# Nanobody variants against an SMI1/KNR4 family protein

The target was an SMI1/KNR4 family protein from Caudoviricetes: MTEEQFKEVSELIPNVYHELFECKEDIASRFEIPLSELEGLEILYAFYEYEDYSGSATVFYYDPKYQSYFEVRGGHCSCYGLEGQWEPEEIGFHTTFIEYIKRVNYKY

Starting nanobody, numbered sequentially rather than by an antibody scheme: QVQLVESGGALVQPGGSLRLSCAASGFTFSIYVMRWYRQAPGKEREWVAGILPSSGDTSYEDSVKGRFTISRDDARNTVYLQMNSLKPEDTAVYYCAAASAGNRYGLRAKFYWGQGTQVTVSS

Folding the sequences together gives this model.
């Protein structure tokens, strides 16, 4: 990601980690994936909230290997967590990503 | 079985043009992101260009912007790289790559590579 692209993303997403996610290791732990799966990925947004017996998570990241942006979403009831839900979906390239995050209106 | 077969690599003079093709089979081409990478001798493989399915949105590495154009023909399961104003620095093996468009195929997007085609730019 270029410095210009990083500045644009940082203006829209000033804080990366939210609620129950405090670091990259938390993502790996909660989704029950090896930390090596996140190696080299640039985490742009990570949100995990658990309230009223229901969990909800969203992660945006940039993968320099693909020069592309990805989304992972997870949800669960009180009986389960985020395990087995690390299923990245490609959002697109930088312009597409910027348009996407403006449209979906998450609290960044 | 997934196959990606690149063609069109050649020896050209500086300032010349080439069109690379990548014929794809064994997957639903119209839902895959298609990409070109290149690898010069002694260097790491680097991303060159990509094109999204459906929208056709494209992206380019800075050094090739304005000179290279990626396109796709979903009817022919083929992605192209039109390379104009070629420079000696563009000399590399060019690889076609495909990635599935999300979780339809399991926990991770699956990435496929072609075998490469050699492009040499020399006077």
């Amino acid at each position: 990601m270029t410095e210009e692209q990083f500045k644009e993303v940082s203006e829209l997403i000033p804080n990366v980690y939210h609620e129950l996610f405090e670091c990259k290791e938390d993502i790996a732990s909660r989704f029950e994936i090896p930390l090596s799966e996140l190696e080299g990925l640039e985490i742009l947004y990570a949100f995990y909230e658990y309230e009223d017996y229901s969990g909800s998570a969203t992660v945006f990241y940039y993968d320099p290997k693909y020069q592309s942006y990805f989304e992972v979403r997870g949800g669960h009831c009180s009986c389960y967590g985020l395990e087995g839900q690390w299923e990245p979906e490609e959002i697109g390239f930088h312009t597409t990503f910027i348009e996407y995050i403006k449209r979906v209106n998450y609290k960044y | 079985q997934v196959q990606l077969v690149e063609s069109g690599g050649a020896l050209v003079q500086p300032g010349g043009s080439l069109r690379l093709s990548c014929a794809a089979s064994g997957f639903t081409f119209s839902i895959y992101v298609m990409r070109w990478y290149r690898q010069a001798p002694g260097k790491e493989r680097e991303w060159v260009a990509g094109i999204l399915p459906s929208s056709g949105d494209t992206s380019y590495e800075d050094s090739v912007k304005g000179r290279f154009t990626i396109s796709r023909d979903d009817a022919r399961n083929t992605v192209y790289l039109q390379m104009n104003s070629l420079k000696p620095e563009d000399t590399a093996v060019y690889y076609c790559a495909a990635a599935s468009a999300g979780n339809r195929y399991g926990l991770r997007a699956k990435f496929y590579w072609g075998q490469g085609t050699q492009v040499t730019v020399s006077s």

All structures and changes in binding described here were predicted by computation, not observed in experiments.

Trial 1. Serine in place of Asp57, arginine in place of Asn103 and methionine in place of Phe111 together ranked far worse than the starting nanobody, which remained the template (the best design so far). In the template, Asp57 hydrogen-bonded to target Thr96, Asn103 to target Glu89, and Phe111 lay against target Tyr66. The variant could not be placed reliably, and no single edit could be blamed.

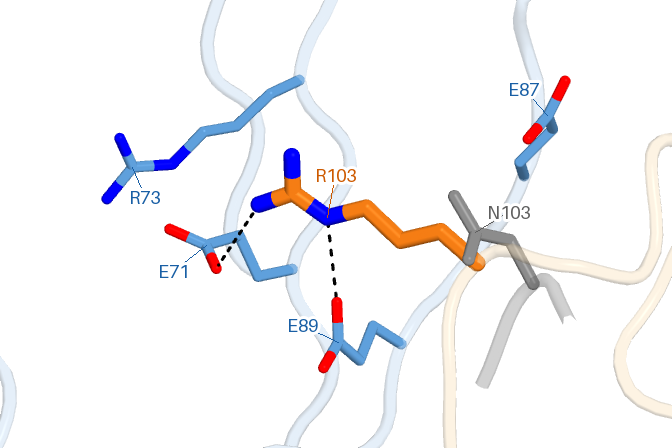
Arginine (orange) in place of Asn103 (gray), with target Glu71, Arg73, Glu87 and Glu89 in blue. Dashes in these pictures mark polar contacts in a single prediction; the text follows the consensus of the predictions, so the two can differ.

Trial 2. With glycine in place of Ser59, isoleucine in place of Gly102 and leucine in place of Gly106, the binder scored below the template. Ser59 had rested on target Phe93, Gly102 had grazed target Pro88, and Gly106 had lacked a steady partner. The new binding geometry was uncertain, so lost packing and a less flexible CDR3 loop were only possible explanations.

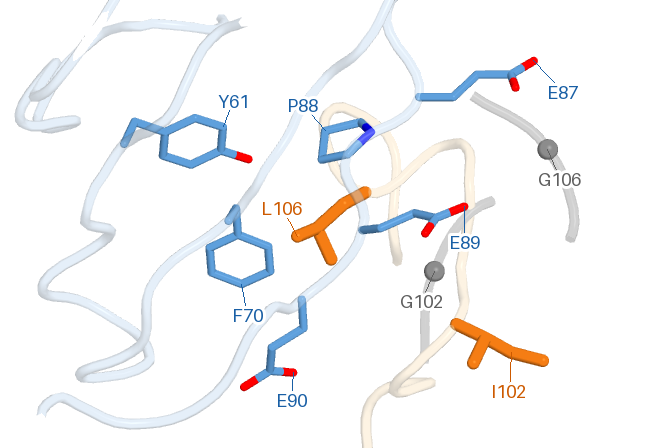
Leucine in place of Gly106 and isoleucine in place of Gly102, overlaid on the template's pose near target Phe70, Pro88 and Glu90.

Trial 3. Arginine in place of Ala101, arginine in place of Asn103 and proline in place of Leu107 improved the modelled interface, and all were carried forward. Position 103 exchanged a hydrogen bond to target Glu89 for a salt bridge with target Glu87, while Arg101 brushed target Glu89 and Glu90. Position 107 lost its faint contacts, and binder Arg108 lost its salt bridge to target Glu37. Added positive charge plausibly suited this acidic stretch, although the edits were not tested separately.

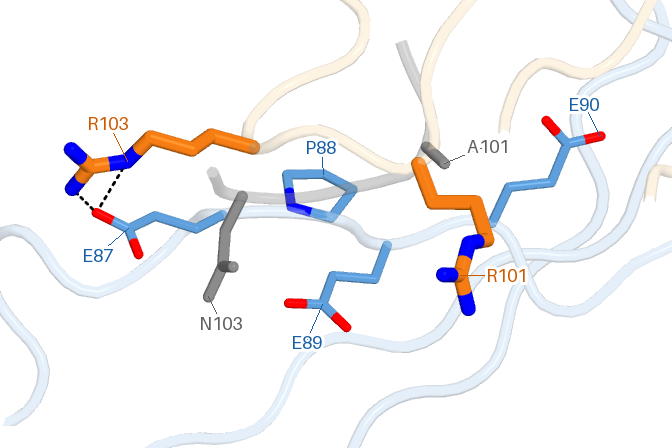
Arginines in place of Asn103 and Ala101, beside target Glu87, Pro88, Glu89 and Glu90.

Trial 4. Glutamine in place of Asp57 was predicted to be damaging and was not kept. Both side chains hydrogen-bonded to Thr96, in a target helix. Elsewhere, binder Arg104 left target Pro88, while binder Ala99 and Arg108 reached target Tyr66 and Glu37, respectively. These exchanges did not clearly explain the result, though the shorter, charged aspartate may have been the better partner for the threonine.

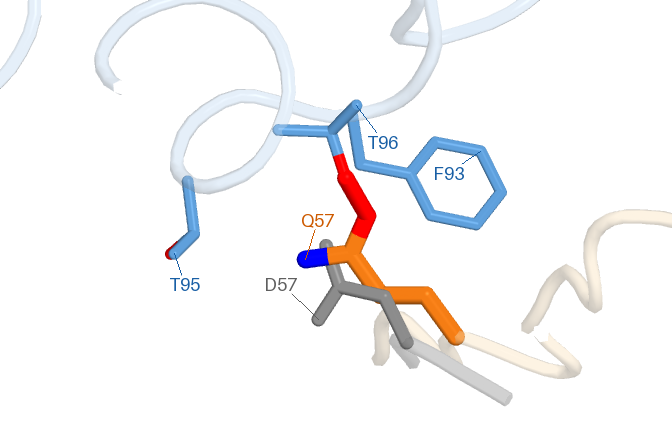
Glutamine in place of Asp57, with target Phe93, Thr95 and Thr96.

Trial 5. A variant with asparagine in place of Gly50, asparagine in place of Thr58 and tryptophan in place of Tyr105 scored far below the template. Gly50 and Thr58 had skimmed target Phe93, while Tyr105 had nestled against target Tyr66, Phe70 and Glu90, hydrogen-bonding to the glutamate. Extra bulk at 50 or 105 may have fitted poorly, but no dependable model of the complex emerged to show it.

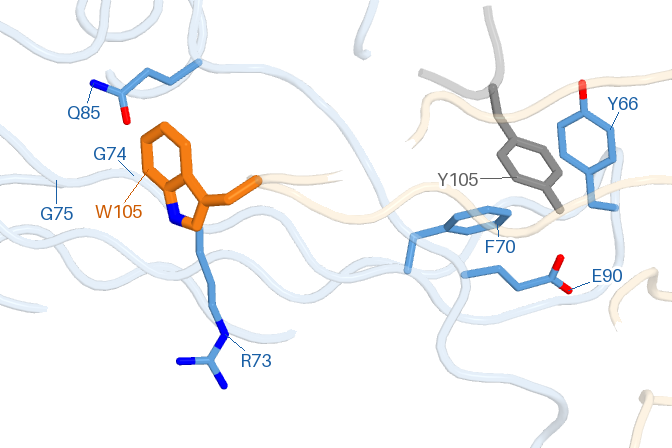
Tryptophan in place of Tyr105, superimposed on the template's pose near target Tyr66, Phe70 and Glu90.

Trial 6. Serine in place of Arg104 ranked better and became part of the template. The arginine had formed a salt bridge with target Glu37, hydrogen-bonded to the backbone of target Trp86 and leaned on target Pro88. Serine made no lasting contact, although binder Pro107 now settled against target Glu37. The contacts alone did not explain the gain, a reminder that a well-connected side chain is not necessarily a helpful one.

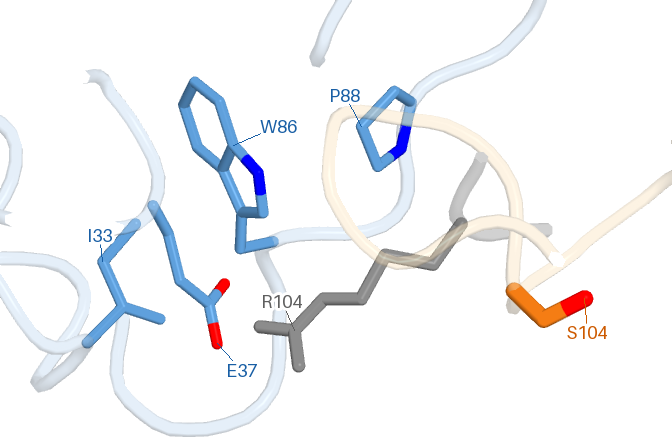
Serine in place of Arg104, with target Ile33, Glu37, Trp86 and Pro88.

Trial 7. Glutamate in place of Phe111 was predicted to be advantageous and was carried forward. Phenylalanine had simply rested against target Tyr66. Glutamate preserved that packing, hydrogen-bonded to the tyrosine and formed a salt bridge with neighbouring Lys65, suggesting that this target loop suited an acidic partner. Binder Arg101 also engaged target Glu90 through packing and a hydrogen bond to its backbone, while binder Val33 drew away from that residue.

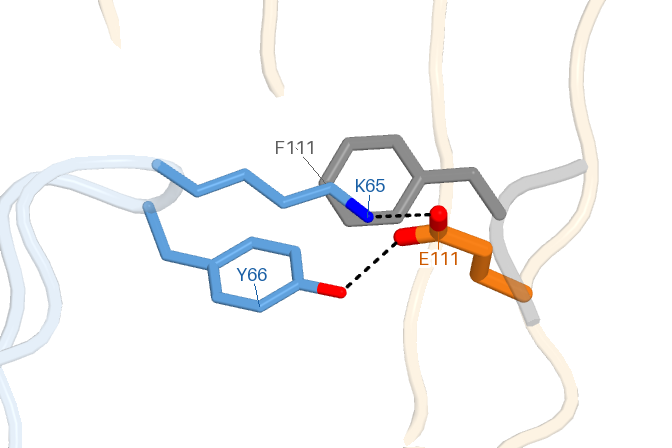
Glutamate in place of Phe111, beside target Lys65 and Tyr66.

Trial 8. With histidine in place of Arg35, the modelled interface deteriorated sharply. This CDR1 arginine had both hydrogen-bonded to the backbone of target Tyr66 and formed a salt bridge with target Glu90. Histidine offered only packing, against target Tyr66 and Phe93, and binder Arg101 lost its hold on target Glu90 too. Shorter and mostly uncharged, histidine probably could not link the target's loop and strand as arginine had.

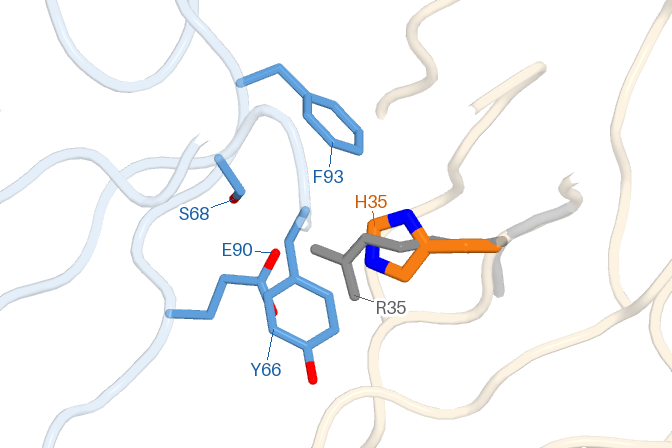
Histidine in place of Arg35, among target Tyr66, Ser68, Glu90 and Phe93.

Trial 9. Phenylalanine in place of Tyr105 ranked about level with the template, which stayed unchanged. Tyrosine had contacted target Tyr66, Phe70 and Pro88 and hydrogen-bonded to target Glu90, whereas phenylalanine, lacking the hydroxyl, had no stable partner. The lost contacts would have suggested a penalty, so they may have contributed less than the structure implied.

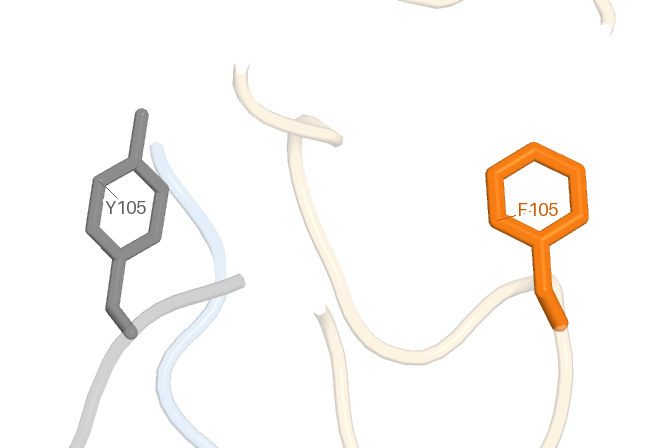
Phenylalanine in place of Tyr105, with the template overlaid on the new pose and no target residue near enough to draw.

Trial 10. Glutamine in place of Thr58, arginine in place of Ser104 and serine in place of Pro107 jointly scored above the template and were all kept. Unlike the earlier Arg104, this one formed salt bridges with Glu71 and Glu89 on the target's strands, despite the like charge of target Arg73 nearby. Binder Arg103 and Arg104 both gained backbone hydrogen bonds with target Glu89. Position 58 still only skimmed target Phe93, position 107 left target Trp86, and binder Tyr105 withdrew from target Tyr66 and Phe70. Removing the proline may have let CDR3 rearrange, which could explain why arginine now suited a position where serine had ranked better.

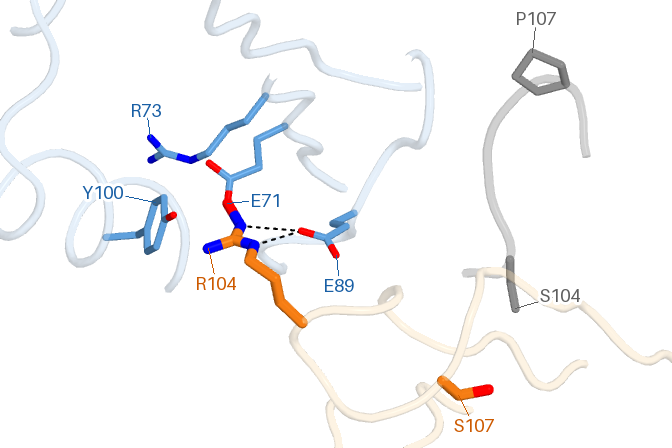
Arginine in place of Ser104 and serine in place of Pro107, with the previous template overlaid on the new pose near target Glu71, Arg73 and Glu89.

Trial 11. Isoleucine in place of Val33, isoleucine in place of Arg101 and histidine in place of Tyr105 were together predicted to be severely damaging. Ile33 sat more closely against target Glu90 and Phe93, but Ile101 lacked the arginine's hydrogen bonds to the backbone of target Glu90 and Ile91, and His105 made only glancing contacts. The binder shifted, and its Arg104 parted from target Glu71. Losing Arg101 was a plausible cause, though not an isolated one.

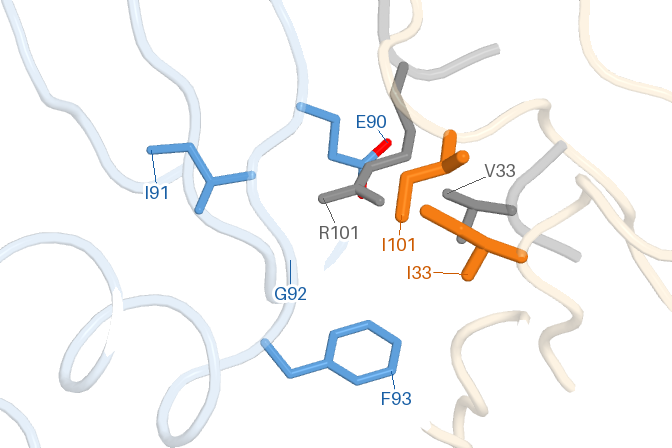
Isoleucines in place of Arg101 and Val33, with target Glu90, Ile91, Gly92 and Phe93.

Trial 12. The combination of valine in place of Thr28, isoleucine in place of Val33 and glycine in place of Arg104 was predicted to be tolerated, without displacing the template. Position 28 had no steady contact before or after, and Ile33 rested on target Glu90. Glycine gave up the salt bridges to target Glu71 and Glu89, but binder Arg103 gained one with target Glu90 and lay against target Tyr66 and Phe70. These new contacts may have offset the loss.

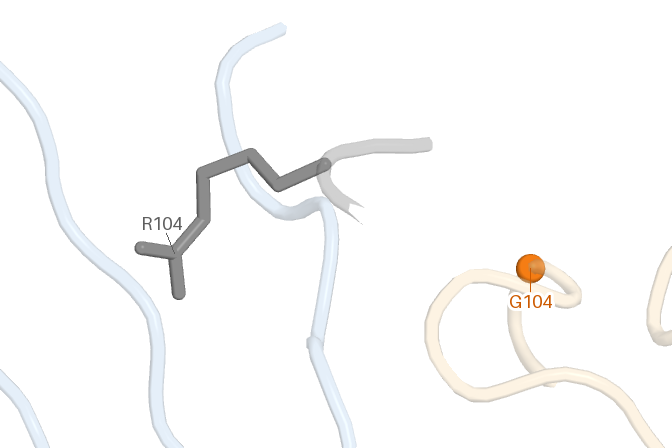
Glycine in place of Arg104, with the template superimposed on the new pose and no target residue within drawing range.

Trial 13. Leucine in place of Asp57 ranked far worse. Leucine branches much as aspartate does, but its side chain could not supply the hydrogen bond to target Thr96, and the variant had no reliable placement. Together with the milder penalty for glutamine, this suggested that the position needed a hydrogen-bonding group, preferably a short, acidic one.

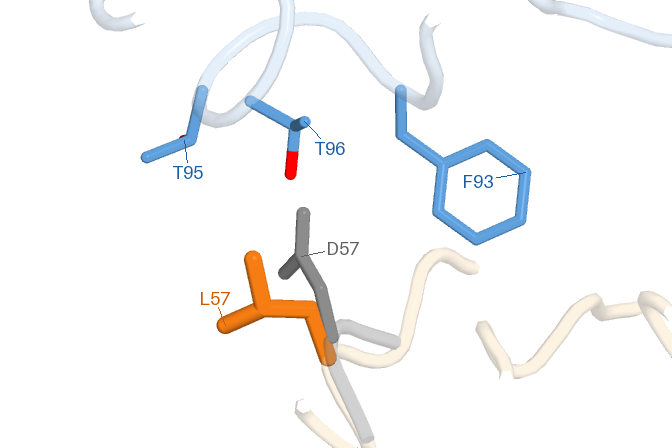
Leucine in place of Asp57, overlaid on the template's pose beside target Phe93, Thr95 and Thr96.

Trial 14. With aspartate in place of Gly50, the binder scored far below the template. Glycine had sat at the edge of target Phe93, and its light contact did not necessarily mean spare room. A charged side chain might have been crowded or cut off from water beside that ring, though the predicted complex was too uncertain to tell.

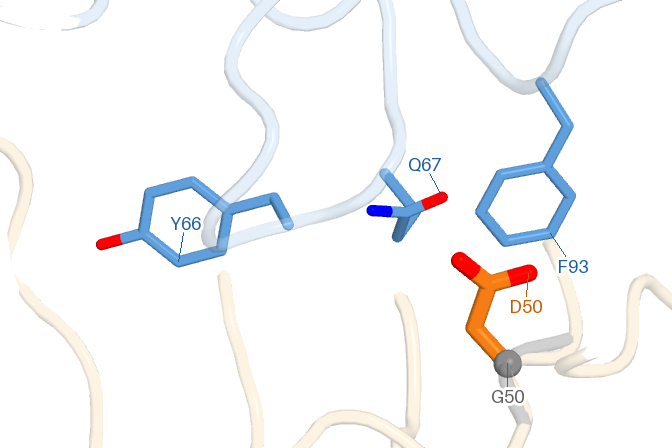
Aspartate in place of Gly50, superimposed on the template's pose near target Tyr66, Gln67 and Phe93.

Trial 15. Asparagine in place of Arg104 made the modelled interface deteriorate. The shorter, neutral side chain lost the salt bridges to target Glu71 and Glu89, and binder Arg103 lost its backbone hydrogen bond with the latter. Unlike in trial 12, no replacement contacts appeared, which may explain why removing the arginine carried a cost here.

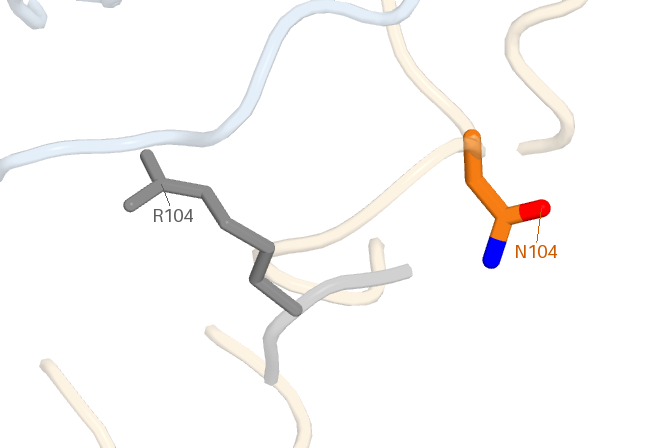
Asparagine in place of Arg104, with the template overlaid on the new pose and no target residue close enough to show.

Trial 16. Phenylalanine in place of Arg108 ranked worse. The arginine had only grazed target Glu87, and phenylalanine found no steady partner. However, binder Arg103 traded its backbone bond with target Glu89 for contacts with target Tyr66, Phe70 and Pro88, while binder Arg104 lost its salt bridge to target Glu71. The edit may therefore have acted indirectly, through the shape or charge of CDR3.

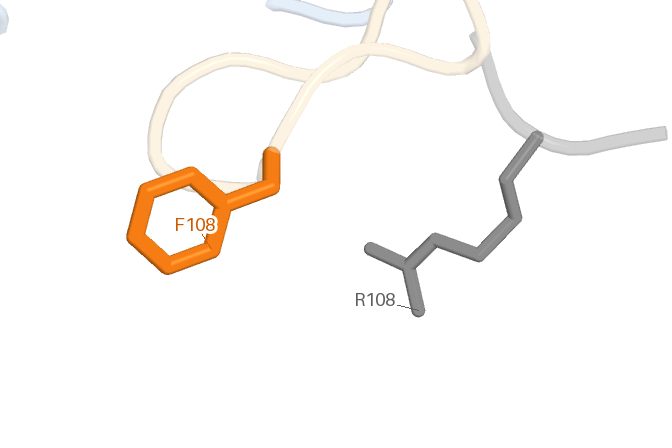
Phenylalanine in place of Arg108, with the template superimposed on the new pose and the target too distant to draw.

Trial 17. Alanine in place of Ser54, glycine in place of Arg104 and tyrosine in place of Glu111 were predicted to be highly damaging as a set. Ser54 had made no regular contact, whereas Arg104 had paired with target Glu71 and Glu89, and Glu111 had hydrogen-bonded to target Tyr66. The variant could not be positioned with confidence. Since glycine at 104 had been tolerated alongside other edits, position 111 was a suspect, but this trial could not separate them.

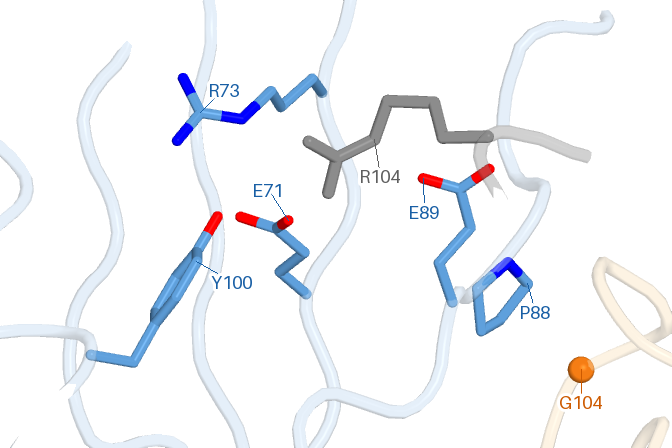
Glycine in place of Arg104, overlaid on the template's pose near target Glu71, Arg73 and Glu89.

Trial 18. With leucine in place of Ile51, aspartate in place of Leu52 and aspartate in place of Gly102, the modelled interface deteriorated greatly. Leu52 had covered target Gly92, Phe93 and Thr96. Asp52 hydrogen-bonded to target Thr96 and the Phe93 backbone, but binder Asp57, Tyr37 and Arg101 lost hydrogen bonds to target Thr96, Lys65 and Glu90, respectively. Positions 51 and 102 made little contact in either design. Reduced hydrophobic cover and added negative charge near an acidic surface could both have contributed.

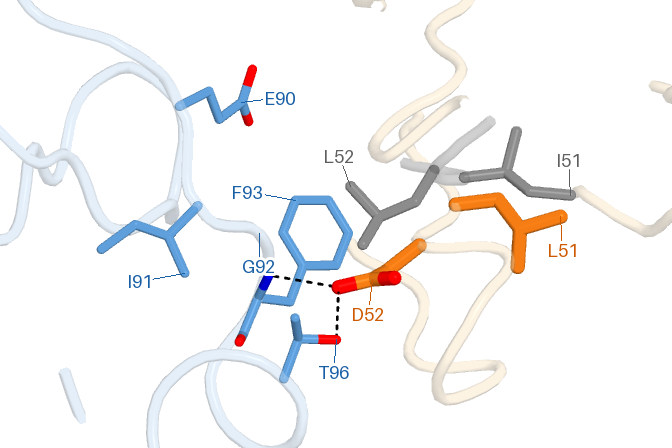
Aspartate in place of Leu52 and leucine in place of Ile51, with target Gly92, Phe93 and Thr96.

Trial 19. Tyrosine in place of Glu111, this time alone, scored far below the template. Glutamate had packed against and hydrogen-bonded to target Tyr66, while the variant gave no trustworthy arrangement. This edit could thus have accounted for trial 17. Phenylalanine had also ranked below glutamate, suggesting that a carboxylate suited the target's Lys65 and Tyr66 loop better than an aromatic ring did.

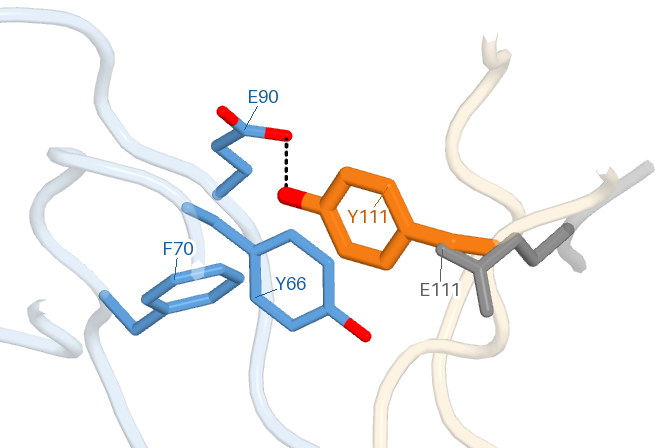
Tyrosine in place of Glu111, with target Tyr66, Phe70 and Glu90.

The best design overall came from trial 10 and ranked far better than the start. It differed at Gln58, Arg101, Arg103, Ser107 and Glu111, with Arg104 removed and later restored.

Final sequence: QVQLVESGGALVQPGGSLRLSCAASGFTFSIYVMRWYRQAPGKEREWVAGILPSSGDQSYEDSVKGRFTISRDDARNTVYLQMNSLKPEDTAVYYCAAASRGRRYGSRAKEYWGQGTQVTVSS

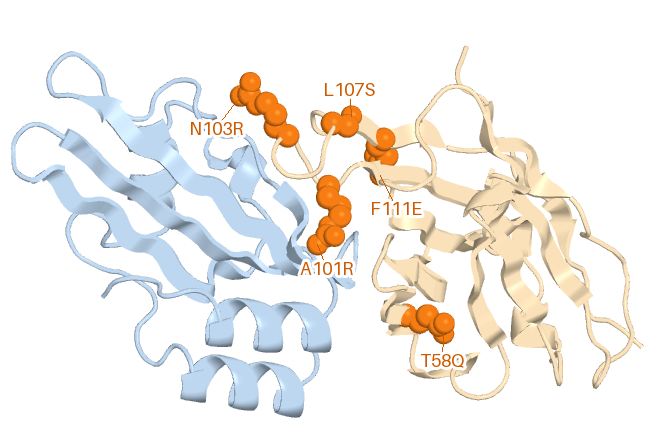
The whole final complex, with the target pale blue, the binder pale orange and side chains that differ from the start as orange spheres.

Against this target, the predictions favored long, positively charged CDR3 side chains along the acidic surface: binder Arg101 at the backbone of target Glu90 and Ile91, Arg103 at target Glu87, and Arg104 at target Glu71 and Glu89, although the value of Arg104 depended on its surroundings. At the target's Lys65 to Gln67 loop they favored glutamate at binder position 111 and arginine at 35, which also reached target Glu90. Framework Tyr37 and Trp47 of the binder contacted that loop but were never varied. Around target Phe93 and Thr96, the favored CDR2 kept glycine at 50 and aspartate at 57, along with hydrophobic Leu52 and small Ser59, both changed only in combinations.

The predictions disfavored histidine at binder position 35, aspartate at 50, leucine or glutamine at 57, and aromatic rings at 108 or 111. They favored charge matched to the local surface, with basic side chains facing the target's glutamates and acidic ones beside its Tyr66 and Thr96.